# Designing an antibody Fv against a DUF1450 protein

The target was a DUF1450 domain-containing protein from Bacillota. Its binding site centred on a loop rich in cysteine and glycine, running from K34 to C39. Around the loop lay strand residues such as V4, L31, A33, L49 and P54, and helical residues such as L8, E11, G40, E41 and A43.

Target sequence: MEIVICQLTLEALDNNLKEYLTQNCADDTVLVAKCIGCCGECASTYVVLVDGDPVVASSREKLLERLHSL

Starting Fv: VH: EVQLLESGGGLVQPGGSLRLSCAASGFTRSYHTEAWVRQAPGKGLEWVSLLNVYVGKIYYADSVKGRFTISRDNSKNTLFLQMNRLRVEDTAVYFCVRTFFVDFELYFLWGRGTLVTVSS VL: DIQMTQSPSTLSASVGDRVTMTCRASQTIYSNLAWYQQKPGKAPKLLIYQADTLESGIPSRFSGSGSGTEFTLTISSLQPDDVATYYCQQLYSGFTFGLGTKVEIK

Predicted structure:
């Protein structure tokens, strides 16, 4: 899977999220975009795109659980 | 190519109602940000309402809270703005704006606008 | 709402001049700022998003900079086609616009 993280999430919410997902989703590609069109929500909510579709969670651990259930 | 087409504008008396529509052609993806922006004659741009489809949140400017309702029909990929208890100061061109993300590029699409005139 | 203060309100310059306009947010918006160009009777046209990212199809003489609360739009060499009103918009919380900077040719 291709997992896209918003740069705002890294700047404002969780600056280690790329490394965390890379380590825990070893068979997936983890990329960073400057903006995914989520406006300010990327600063307070975990939103990533998985093959273009949003996955939303309240924490990095819940995000990982949802990614693994795909 | 994706195009946005607004409709539903017109002349209405104060206290009246109008429903604006914004149809999108050529693109059916529902994961994006959708908004209404208005511009009074000779004035600047003013945001009205925004639907963040990613997280399912809706936002309203203070000037329209309680009077305007944003909604969408997912089956037709159409955005609506229900405007109630209209005032003279709501007179403006209303633009539909949608954003989407493809191939690491963010696109902002603006419609041509629809004029709403609130006058006795 | 986050207030957006644009300056100057009007800017007059000669063809070929480097022109600069600013936008200030009342609180940090990180880099969540867009710049638009609008000509009379037309919908706004996106120039820059995320403070410094040039939209596809926009001439390279346009550039943006800044983060946090202070942002700048620069036109490196003003052209007659650049006569317009320019708006900033924050996209962090509430999505407010500045009042605009009208650019004129002397």
């Amino acid at each position: 899977m291709e997992i896209v993280i918003c740069q705002l999430t890294l700047e404002a919410l969780d600056n280690n999220l790329k490394e965390y997902l890379t380590q825990n989703c070893a068979d997936d590609t983890v990329l960073v975009a400057k903006c995914i069109g989520c406006c300010g929500e990327c600063a307070s909510t975990y939103v990533v795109l998985v093959d273009g579709d949003p996955v939303v969670a309240s924490s990095r651990e819940k995000l990982l659980e949802r990614l693994h259930s795909l | 190519e994706v195009q946005l087409l607004e409709s539903g504008g017109g002349l209405v008396q104060p206290g009246g109602s109008l429903r604006l529509s914004c149809a999108a052609s050529g693109f059916t993806r529902s994961y994006h940000t959708e908004a209404w922006v208005r511009q009074a004659p000779g004035k600047g741009l003013e945001w009205v309402s925004l639907l963040n489809v990613y997280v399912g949140k809706i936002y309203y400017a203070d000037s329209v809270k309680g009077r305007f309702t944003i909604s969408r029909d997912n089956s037709k990929n159409t955005l609506f703005l229900q405007m109630n208890r209209l005032r003279v100061e709501d007179t403006a061109v209303y633009f539909c704006v949608r954003t989407f993300f493809v191939d690491f590029e963010l696109y902002f699409l603006w419609g041509r606008g629809t004029l709403v005139t609130v006058s006795s | 709402d986050i207030q957006m203060t644009q300056s100057p309100s009007t800017l007059s310059a000669s063809v070929g001049d480097r022109v600069t306009m600013t936008c200030r947010a009342s609180q940090t918006i990180y880099s969540n700022l867009a710049w638009y160009q609008q000509k009379p009777g037309k919908a706004p046209k996106l120039l820059i998003y995320q403070a410094d990212t040039l939209e596809s199809g926009i001439p390279s003489r346009f550039s943006g900079s800044g983060s946090g609360t202070e942002f700048t739009l620069t036109i490196s060499s003003l052209q007659p086609d650049d006569v317009a009103t320019y708006y900033c918009q924050q996209l962090y919380s509430g999505f407010t616009f500045g009042l605009g900077t009208k650019v004129e040719i002397k």

Binder residues carry the prefix HC (heavy chain) or LC (light chain), and residues without a prefix are the target's. Numbering is sequential along each chain. All structures and binding effects here were computed, not measured. Each variant was built on and compared with the reference, meaning the best design up to that point.

## Variant 1: HC Y54R, HC F104P and LC Y92R

These substitutions removed aromatic rings from separate parts of the interface. HC Y54 had hydrogen-bonded to the I36 backbone and lain against I36, G37, C38, L49 and P54. HC F104 had covered V4, L31 and A33, and LC Y92 had rested on A43.

The variant was predicted to be a much weaker binder than the reference and was dropped. It could not be placed reliably on the target. Charged arginines and a compact, backbone-constraining proline were probably poor replacements on these largely nonpolar patches.

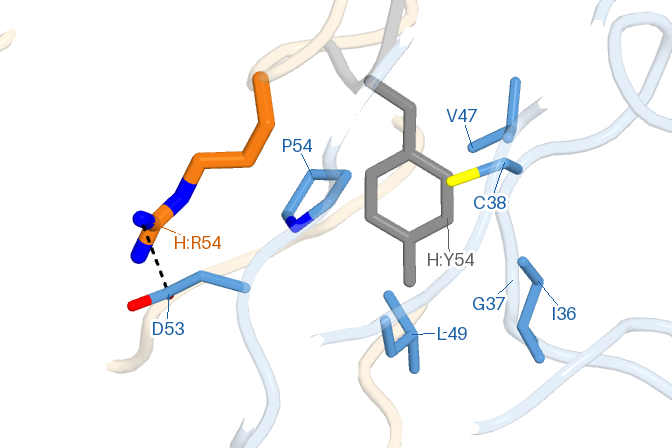
HC Y54R near I36, G37, C38, L49 and P54, with the old side chain gray, the new one orange and target residues blue. Each close-up shows one of several predicted models, with close polar atoms joined by dashes; some don't hold up in repeat predictions, and the text doesn't count them.

## Variant 2: HC S30K, HC T99L and HC F108Y

HC T99 had only grazed G37, while HC S30 and HC F108 had made no lasting contact with the target.

With these substitutions, predicted binding was better, and the variant became the reference. HC L99 settled against G37, whereas HC K30 and HC Y108 stayed out of contact. Glycine leaves the backbone exposed, so a longer nonpolar side chain may have filled space beside it. Leucine was never tested alone, however, and cannot take sole credit.

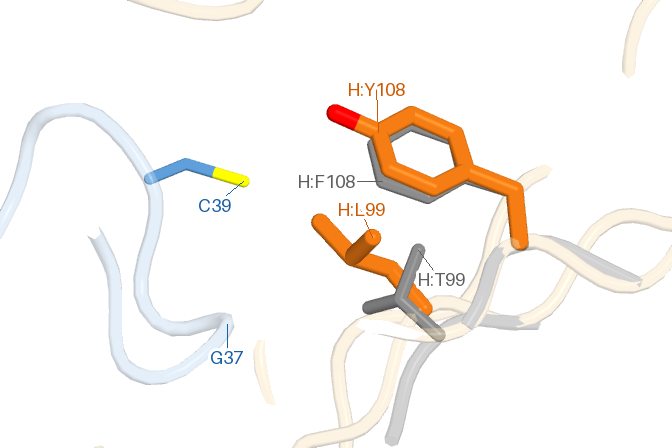
HC T99L and HC F108Y, shown with G37 and C39.

## Variant 3: HC Y59D, HC F104W and LC Y30T

HC Y59 had hydrogen-bonded to E41, HC F104 had covered V4, L31 and A33, and LC Y30 had lain along L8, E11 and A12.

Modelled binding went down, so the reference was kept. HC W104 retained the strand contacts and added V32, and HC N52 came against E41. However, HC D59 lost touch with the target, and LC T30 merely brushed L8 and E11. Losing the reach of the tyrosines probably outweighed anything tryptophan offered, and aspartate is an unpromising neighbour for a glutamate.

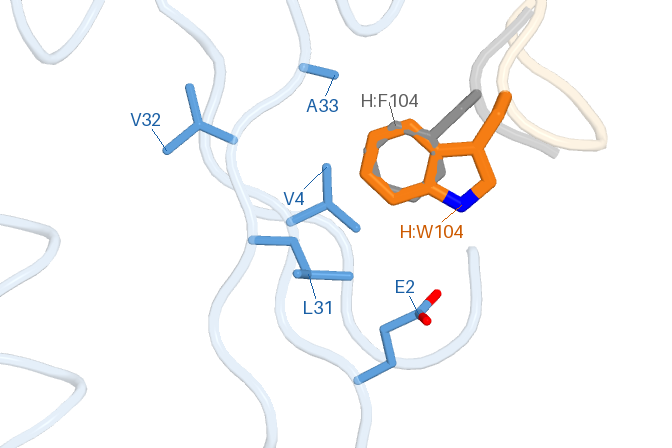
HC F104W beside V4, L31, V32 and A33.

## Variant 4: HC N52D, HC L99A and HC F104L

HC N52 had hydrogen-bonded to the C38 backbone, HC L99 had rested on G37, and HC F104 had spanned V4, L31 and A33.

Given these substitutions, the expected binding was diminished, and none was retained. HC D52 still touched C38 but lost the hydrogen bond and put a negative charge near E41. HC A99 fell out of contact, and HC L104 reached only V4. HC Y31 also left D53 and P54. Charge repulsion and thinner packing plausibly both contributed, despite new contacts from HC L50 and HC Y54.

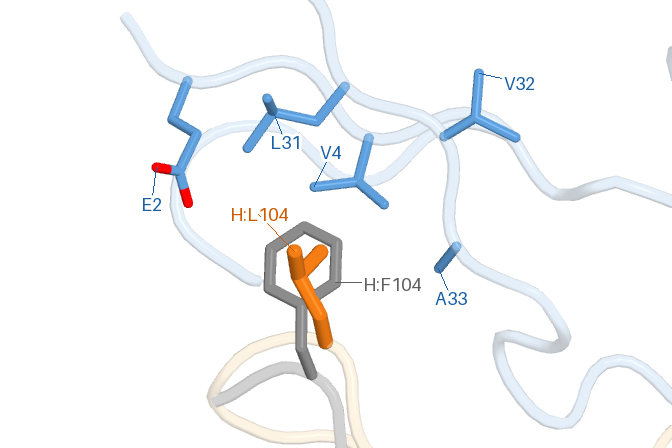
HC F104L with V4, L31, V32 and A33.

## Variant 5: HC Y31G

This substitution removed a CDR-H1 side chain that had leaned against D53 and P54.

The variant was a weaker binder than the reference in the prediction and was set aside. HC G31 made no lasting contact. HC H32 met G37 and HC N52 met E41, but HC V55 left V56 and HC L99 left G37. In this background, the tyrosine may have helped seat neighbouring loops as well as supplying its own contacts.

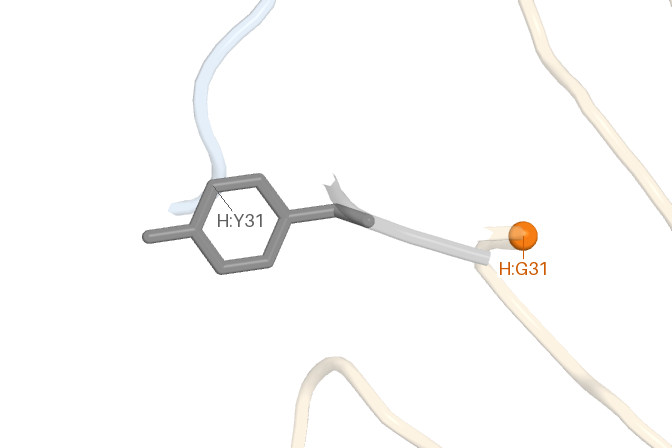
HC Y31G, with the old binder laid onto the new pose and no target residue near enough to draw.

## Variant 6: HC Y31V, HC L99A and LC Y92Q

HC Y31 had touched D53 and P54, HC L99 had met G37, and LC Y92 had sat against L8, G40 and A43.

With these changes, computed binding was poorer, and the reference stood. HC V31 kept only P54, while HC A99 and LC Q92 just skimmed their former partners. The light chain gained contacts, including a hydrogen bond from LC S31 to E11, but lost the one from LC T53 to K34. The smaller or more polar replacements probably fitted this surface less closely.

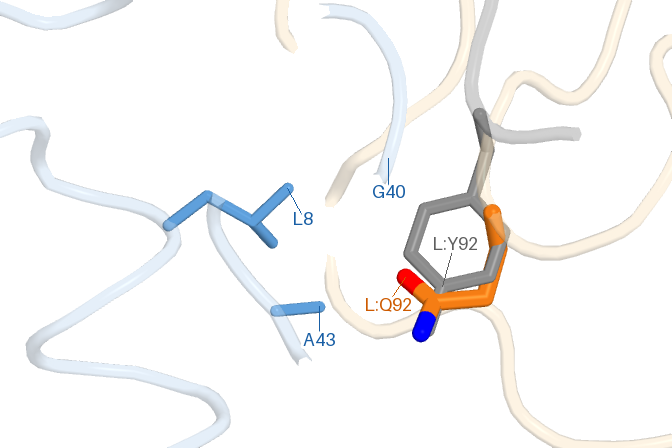
LC Y92Q near L8, G40 and A43.

## Variant 7: HC Y54D, HC F101T and LC N32T

HC Y54 had bonded to the I36 backbone while covering G37, C38, L49 and P54. HC F101 had nestled among V4, A33, C35, I36 and L49, and LC N32 had grazed L8.

Predicted binding fell, and the variant was discarded. HC D54 lost the hydrogen bond and kept only C38 and P54, HC T101 kept only I36, and LC T32 still grazed L8. Short polar side chains likely left hydrophobic surface poorly covered, and the new contact of HC H32 with L49 apparently did not compensate.

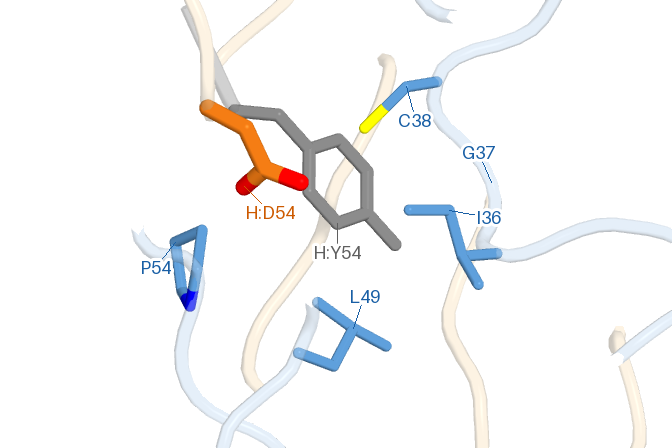
HC Y54D beside I36, G37, C38, L49 and P54.

## Variant 8: HC K57L, LC Q50N and LC D52R

HC K57 had formed a salt bridge with E41, and LC D52 had formed one with K34. LC Q50 had lain against K34 and C35.

The model expected greatly diminished binding, so the reference was unchanged. No dependable arrangement of the complex emerged. Lost charge complementarity was the likely cause, since leucine cannot pair with E41 and arginine would tend to repel K34.

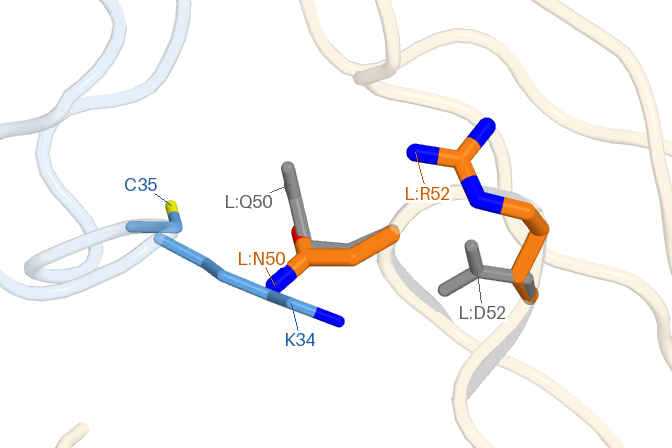
LC Q50N and LC D52R near K34 and C35, with the variant laid onto the earlier design's pose.

## Variant 9: HC Y31R, HC F101Y and LC Y30F

HC Y31 had contacted D53 and P54. HC F101 had occupied the patch of V4, A33, C35, I36 and L49, and LC Y30 had covered L8, E11 and A12.

This variant was modelled as a far weaker binder and was not carried forward. Yet HC Y101 and LC F30 kept the same partners, and HC R31 still reached P54. Elsewhere, HC Y54 left L49 and HC L99 left G37. The contacts did not explain so large a drop, though burying the hydroxyl of HC Y101 among nonpolar groups may have been costly.

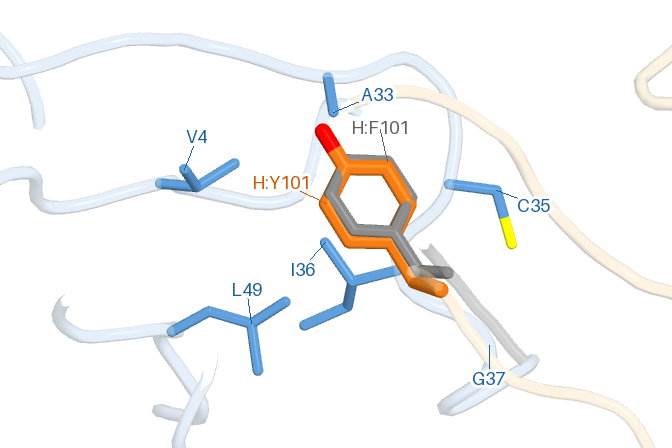
HC F101Y among V4, A33, C35, I36 and L49.

## Variant 10: HC E34D, HC Y107R and LC Y92F

Neither HC E34 nor HC Y107 had been in regular contact with the target. LC Y92 had rested on L8, G40 and A43.

With these substitutions, binding was predicted to be better, and the variant became the reference. LC F92 kept its partners and made a backbone-to-backbone hydrogen bond with G40. HC D34 and HC R107 remained out of contact, while HC Y31 left D53 and HC L99 left G37. Removing the hydroxyl may have let LC F92 sit more comfortably, but indirect effects of the heavy-chain substitutions could equally have mattered.

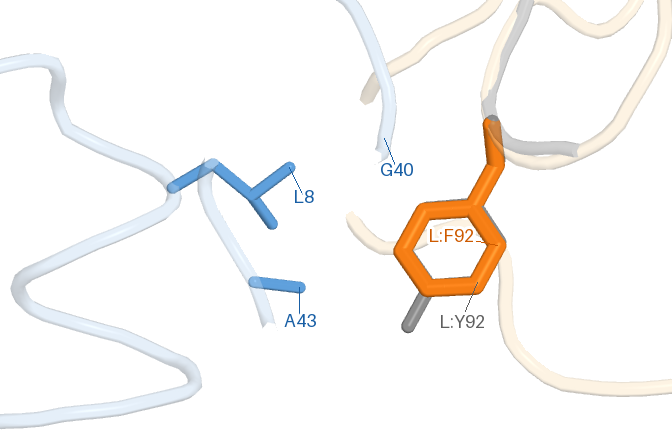
LC Y92F with L8, G40 and A43.

## Variant 11: HC T33Y, HC N52Y and HC K57R

HC T33 and HC N52 had hydrogen-bonded to the backbone of G37 and C38, respectively, and HC K57 had paired with E41.

Computed binding dropped sharply, and the reference was retained. The variant's position on the target was too uncertain to assign contacts. Arginine preserved the positive charge, so suspicion fell mainly on the tyrosines, which were probably too bulky for positions so close to the target's backbone.

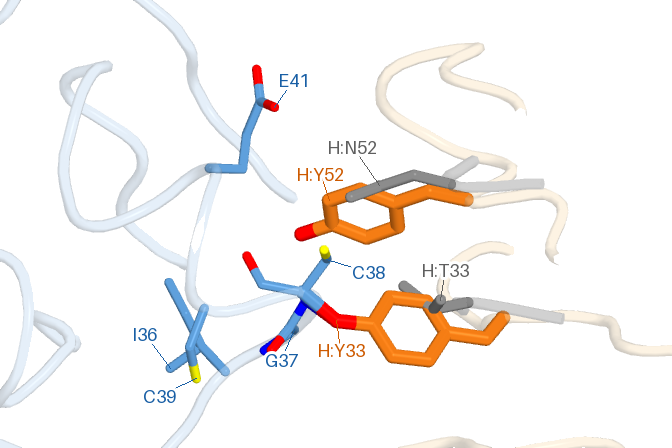
HC N52Y and HC T33Y near I36, G37, C38, C39 and E41.

## Variant 12: HC T33F, HC Y54F and HC F104Y

HC T33 had bonded to the G37 backbone. HC Y54 had bonded to the I36 backbone and covered G37, C38 and P54, while HC F104 had lain over V4, L31 and A33.

The expected binding was much diminished, and the variant was dropped. HC F33 touched C39 and HC F54 kept its packing, but both backbone hydrogen bonds disappeared along with the hydroxyls. HC Y104 traded its nonpolar contacts for a hydrogen bond to E2. Together, these changes suggested that the loop needed polar partners and the strands a nonpolar one.

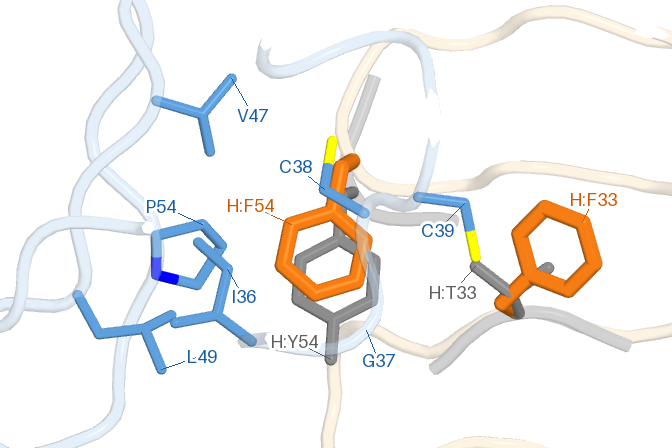
HC Y54F and HC T33F beside I36, G37, C38, C39 and P54.

## Variant 13: HC R29L, HC F101L and LC F95Y

HC R29 had hydrogen-bonded to the G52 backbone, HC F101 had filled the patch around V4, A33, C35, I36 and L49, and LC F95 had pressed against C39.

The variant was predicted to bind far more weakly, so the reference stayed. HC L29 lost contact, HC L101 reached only I36, and LC Y95 scarcely met C39. HC F104 also slipped off L31. Leucine is hydrophobic, but it probably could not match the breadth of the ring at HC 101.

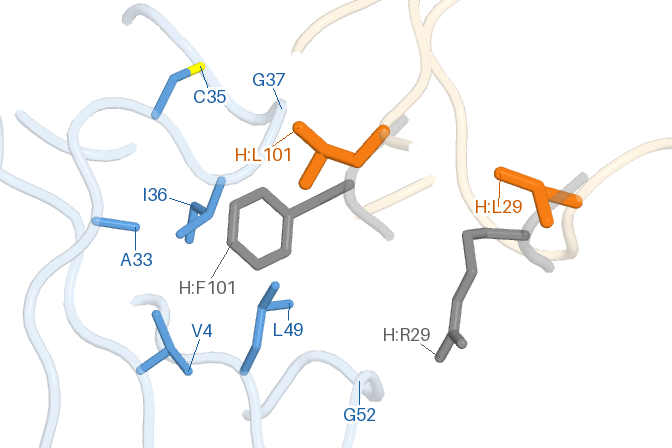
HC F101L and HC R29L, shown with V4, A33, C35, I36, L49 and G52.

## Variant 14: HC R29L, HC K30S and LC L33V

Of these residues, only HC R29 had consistently engaged the target, through the G52 backbone.

With these substitutions, modelled binding was comparable, and the reference was kept. None of the new residues held a contact. The bond to G52 therefore seemed dispensable, which pointed to HC F101L or LC F95Y as the likelier liability in variant 13.

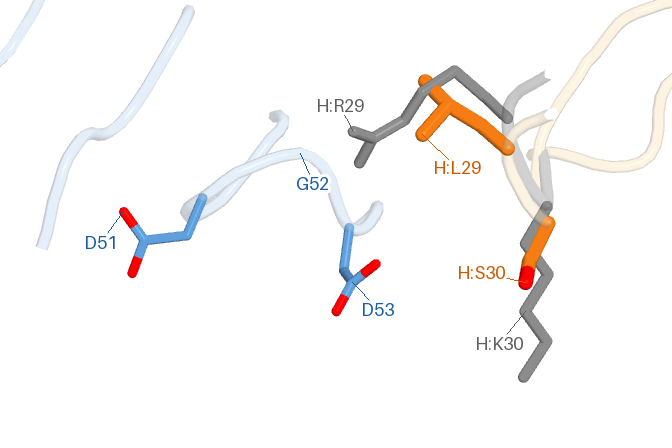
HC R29L and HC K30S near D51, G52 and D53.

## Variant 15: HC Y31G

The substitution from variant 5 was now made in a reference carrying HC E34D, HC Y107R and LC Y92F. Here HC Y31 had touched only P54.

Predicted binding went up, and the variant became the reference. HC G31 just brushed P54, and neighbouring HC K30 came against D53. With the tyrosine already contributing less, removing it may have cost little while giving the lysine room to approach an acidic residue. The same substitution thus had opposite predicted effects in different backgrounds.

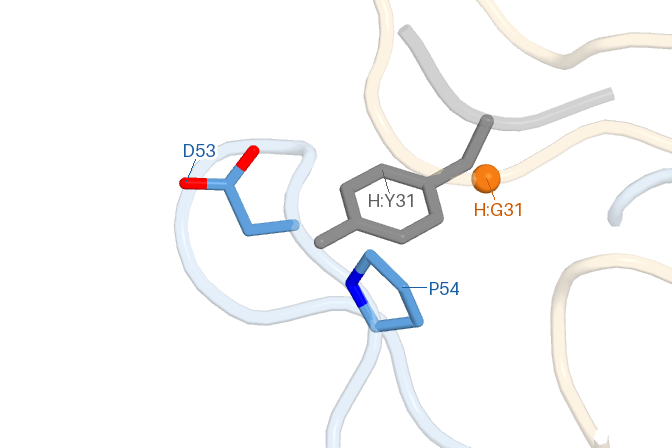
HC Y31G beside D53 and P54.

## Variant 16: HC N52T

HC N52 had hydrogen-bonded to the C38 backbone.

Given this substitution, the model expected greatly diminished binding, and it was not kept. HC T52 lost the bond and only grazed E41, and LC L91 left C39. Gains elsewhere, including HC T33 against C39, did not make up for this. Threonine is polar, but its shorter, branched side chain probably could not reproduce the reach and geometry of the asparagine amide.

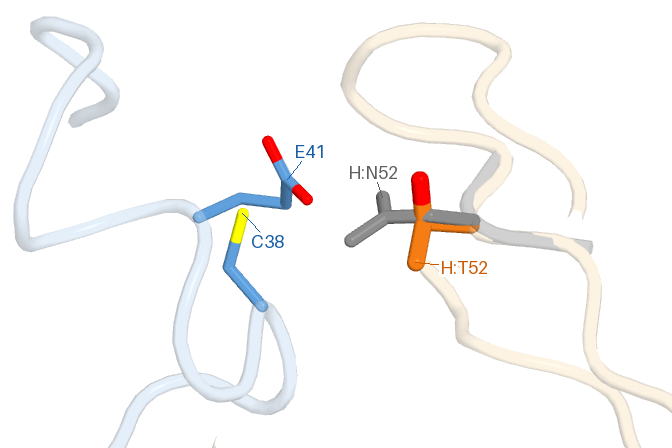
HC N52T near C38 and E41.

## The final design

Variant 15 was the best design overall, with a confidently modelled interface and much better predicted binding than the starting Fv. It carried HC S30K, HC Y31G, HC E34D, HC T99L, HC Y107R, HC F108Y and LC Y92F.

Final Fv: VH: EVQLLESGGGLVQPGGSLRLSCAASGFTRKGHTDAWVRQAPGKGLEWVSLLNVYVGKIYYADSVKGRFTISRDNSKNTLFLQMNRLRVEDTAVYFCVRLFFVDFELRYLWGRGTLVTVSS VL: DIQMTQSPSTLSASVGDRVTMTCRASQTIYSNLAWYQQKPGKAPKLLIYQADTLESGIPSRFSGSGSGTEFTLTISSLQPDDVATYYCQQLFSGFTFGLGTKVEIK

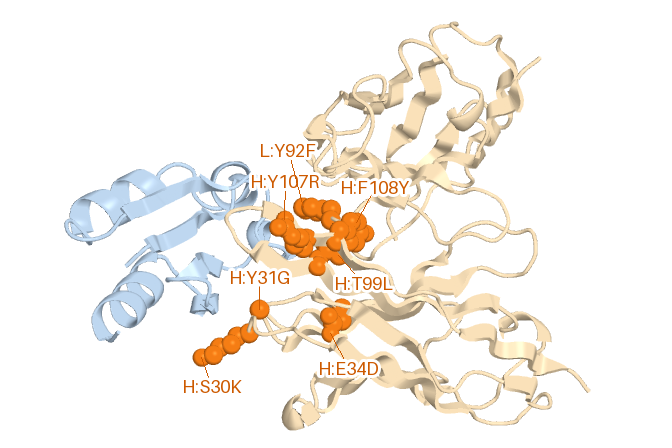
The whole final complex, with the target pale blue, the binder pale orange and side chains that differ from the start as orange spheres.

## What this target wants from a binder

The predictions favored precise hydrogen bonding to the loop backbone, with HC Y54 engaging I36, HC T33 engaging G37 and HC N52 engaging C38. The evidence was clearest for the asparagine, whose replacement was tested alone. Most other preferences were inferred from grouped substitutions.

Around the loop, they favored aromatic coverage: phenylalanine at HC 101 and HC 104 over the nonpolar strands, LC F95 against C39, LC F92 against L8, G40 and A43, and LC Y30 along L8, E11 and A12. They also favored complementary partners for the charged residues, with HC K57 and HC Y59 facing E41, and LC D52 and LC T53 facing K34.

The predictions argued against bulky rings at HC 33 and HC 52, like charges near E41 or K34, and shrinking or adding hydroxyls to the phenylalanines on nonpolar patches. The CDR-H1 edge was more adaptable, but glycine at HC 31 was favored only in the later background, so such a substitution needs retesting whenever the rest of the binder changes.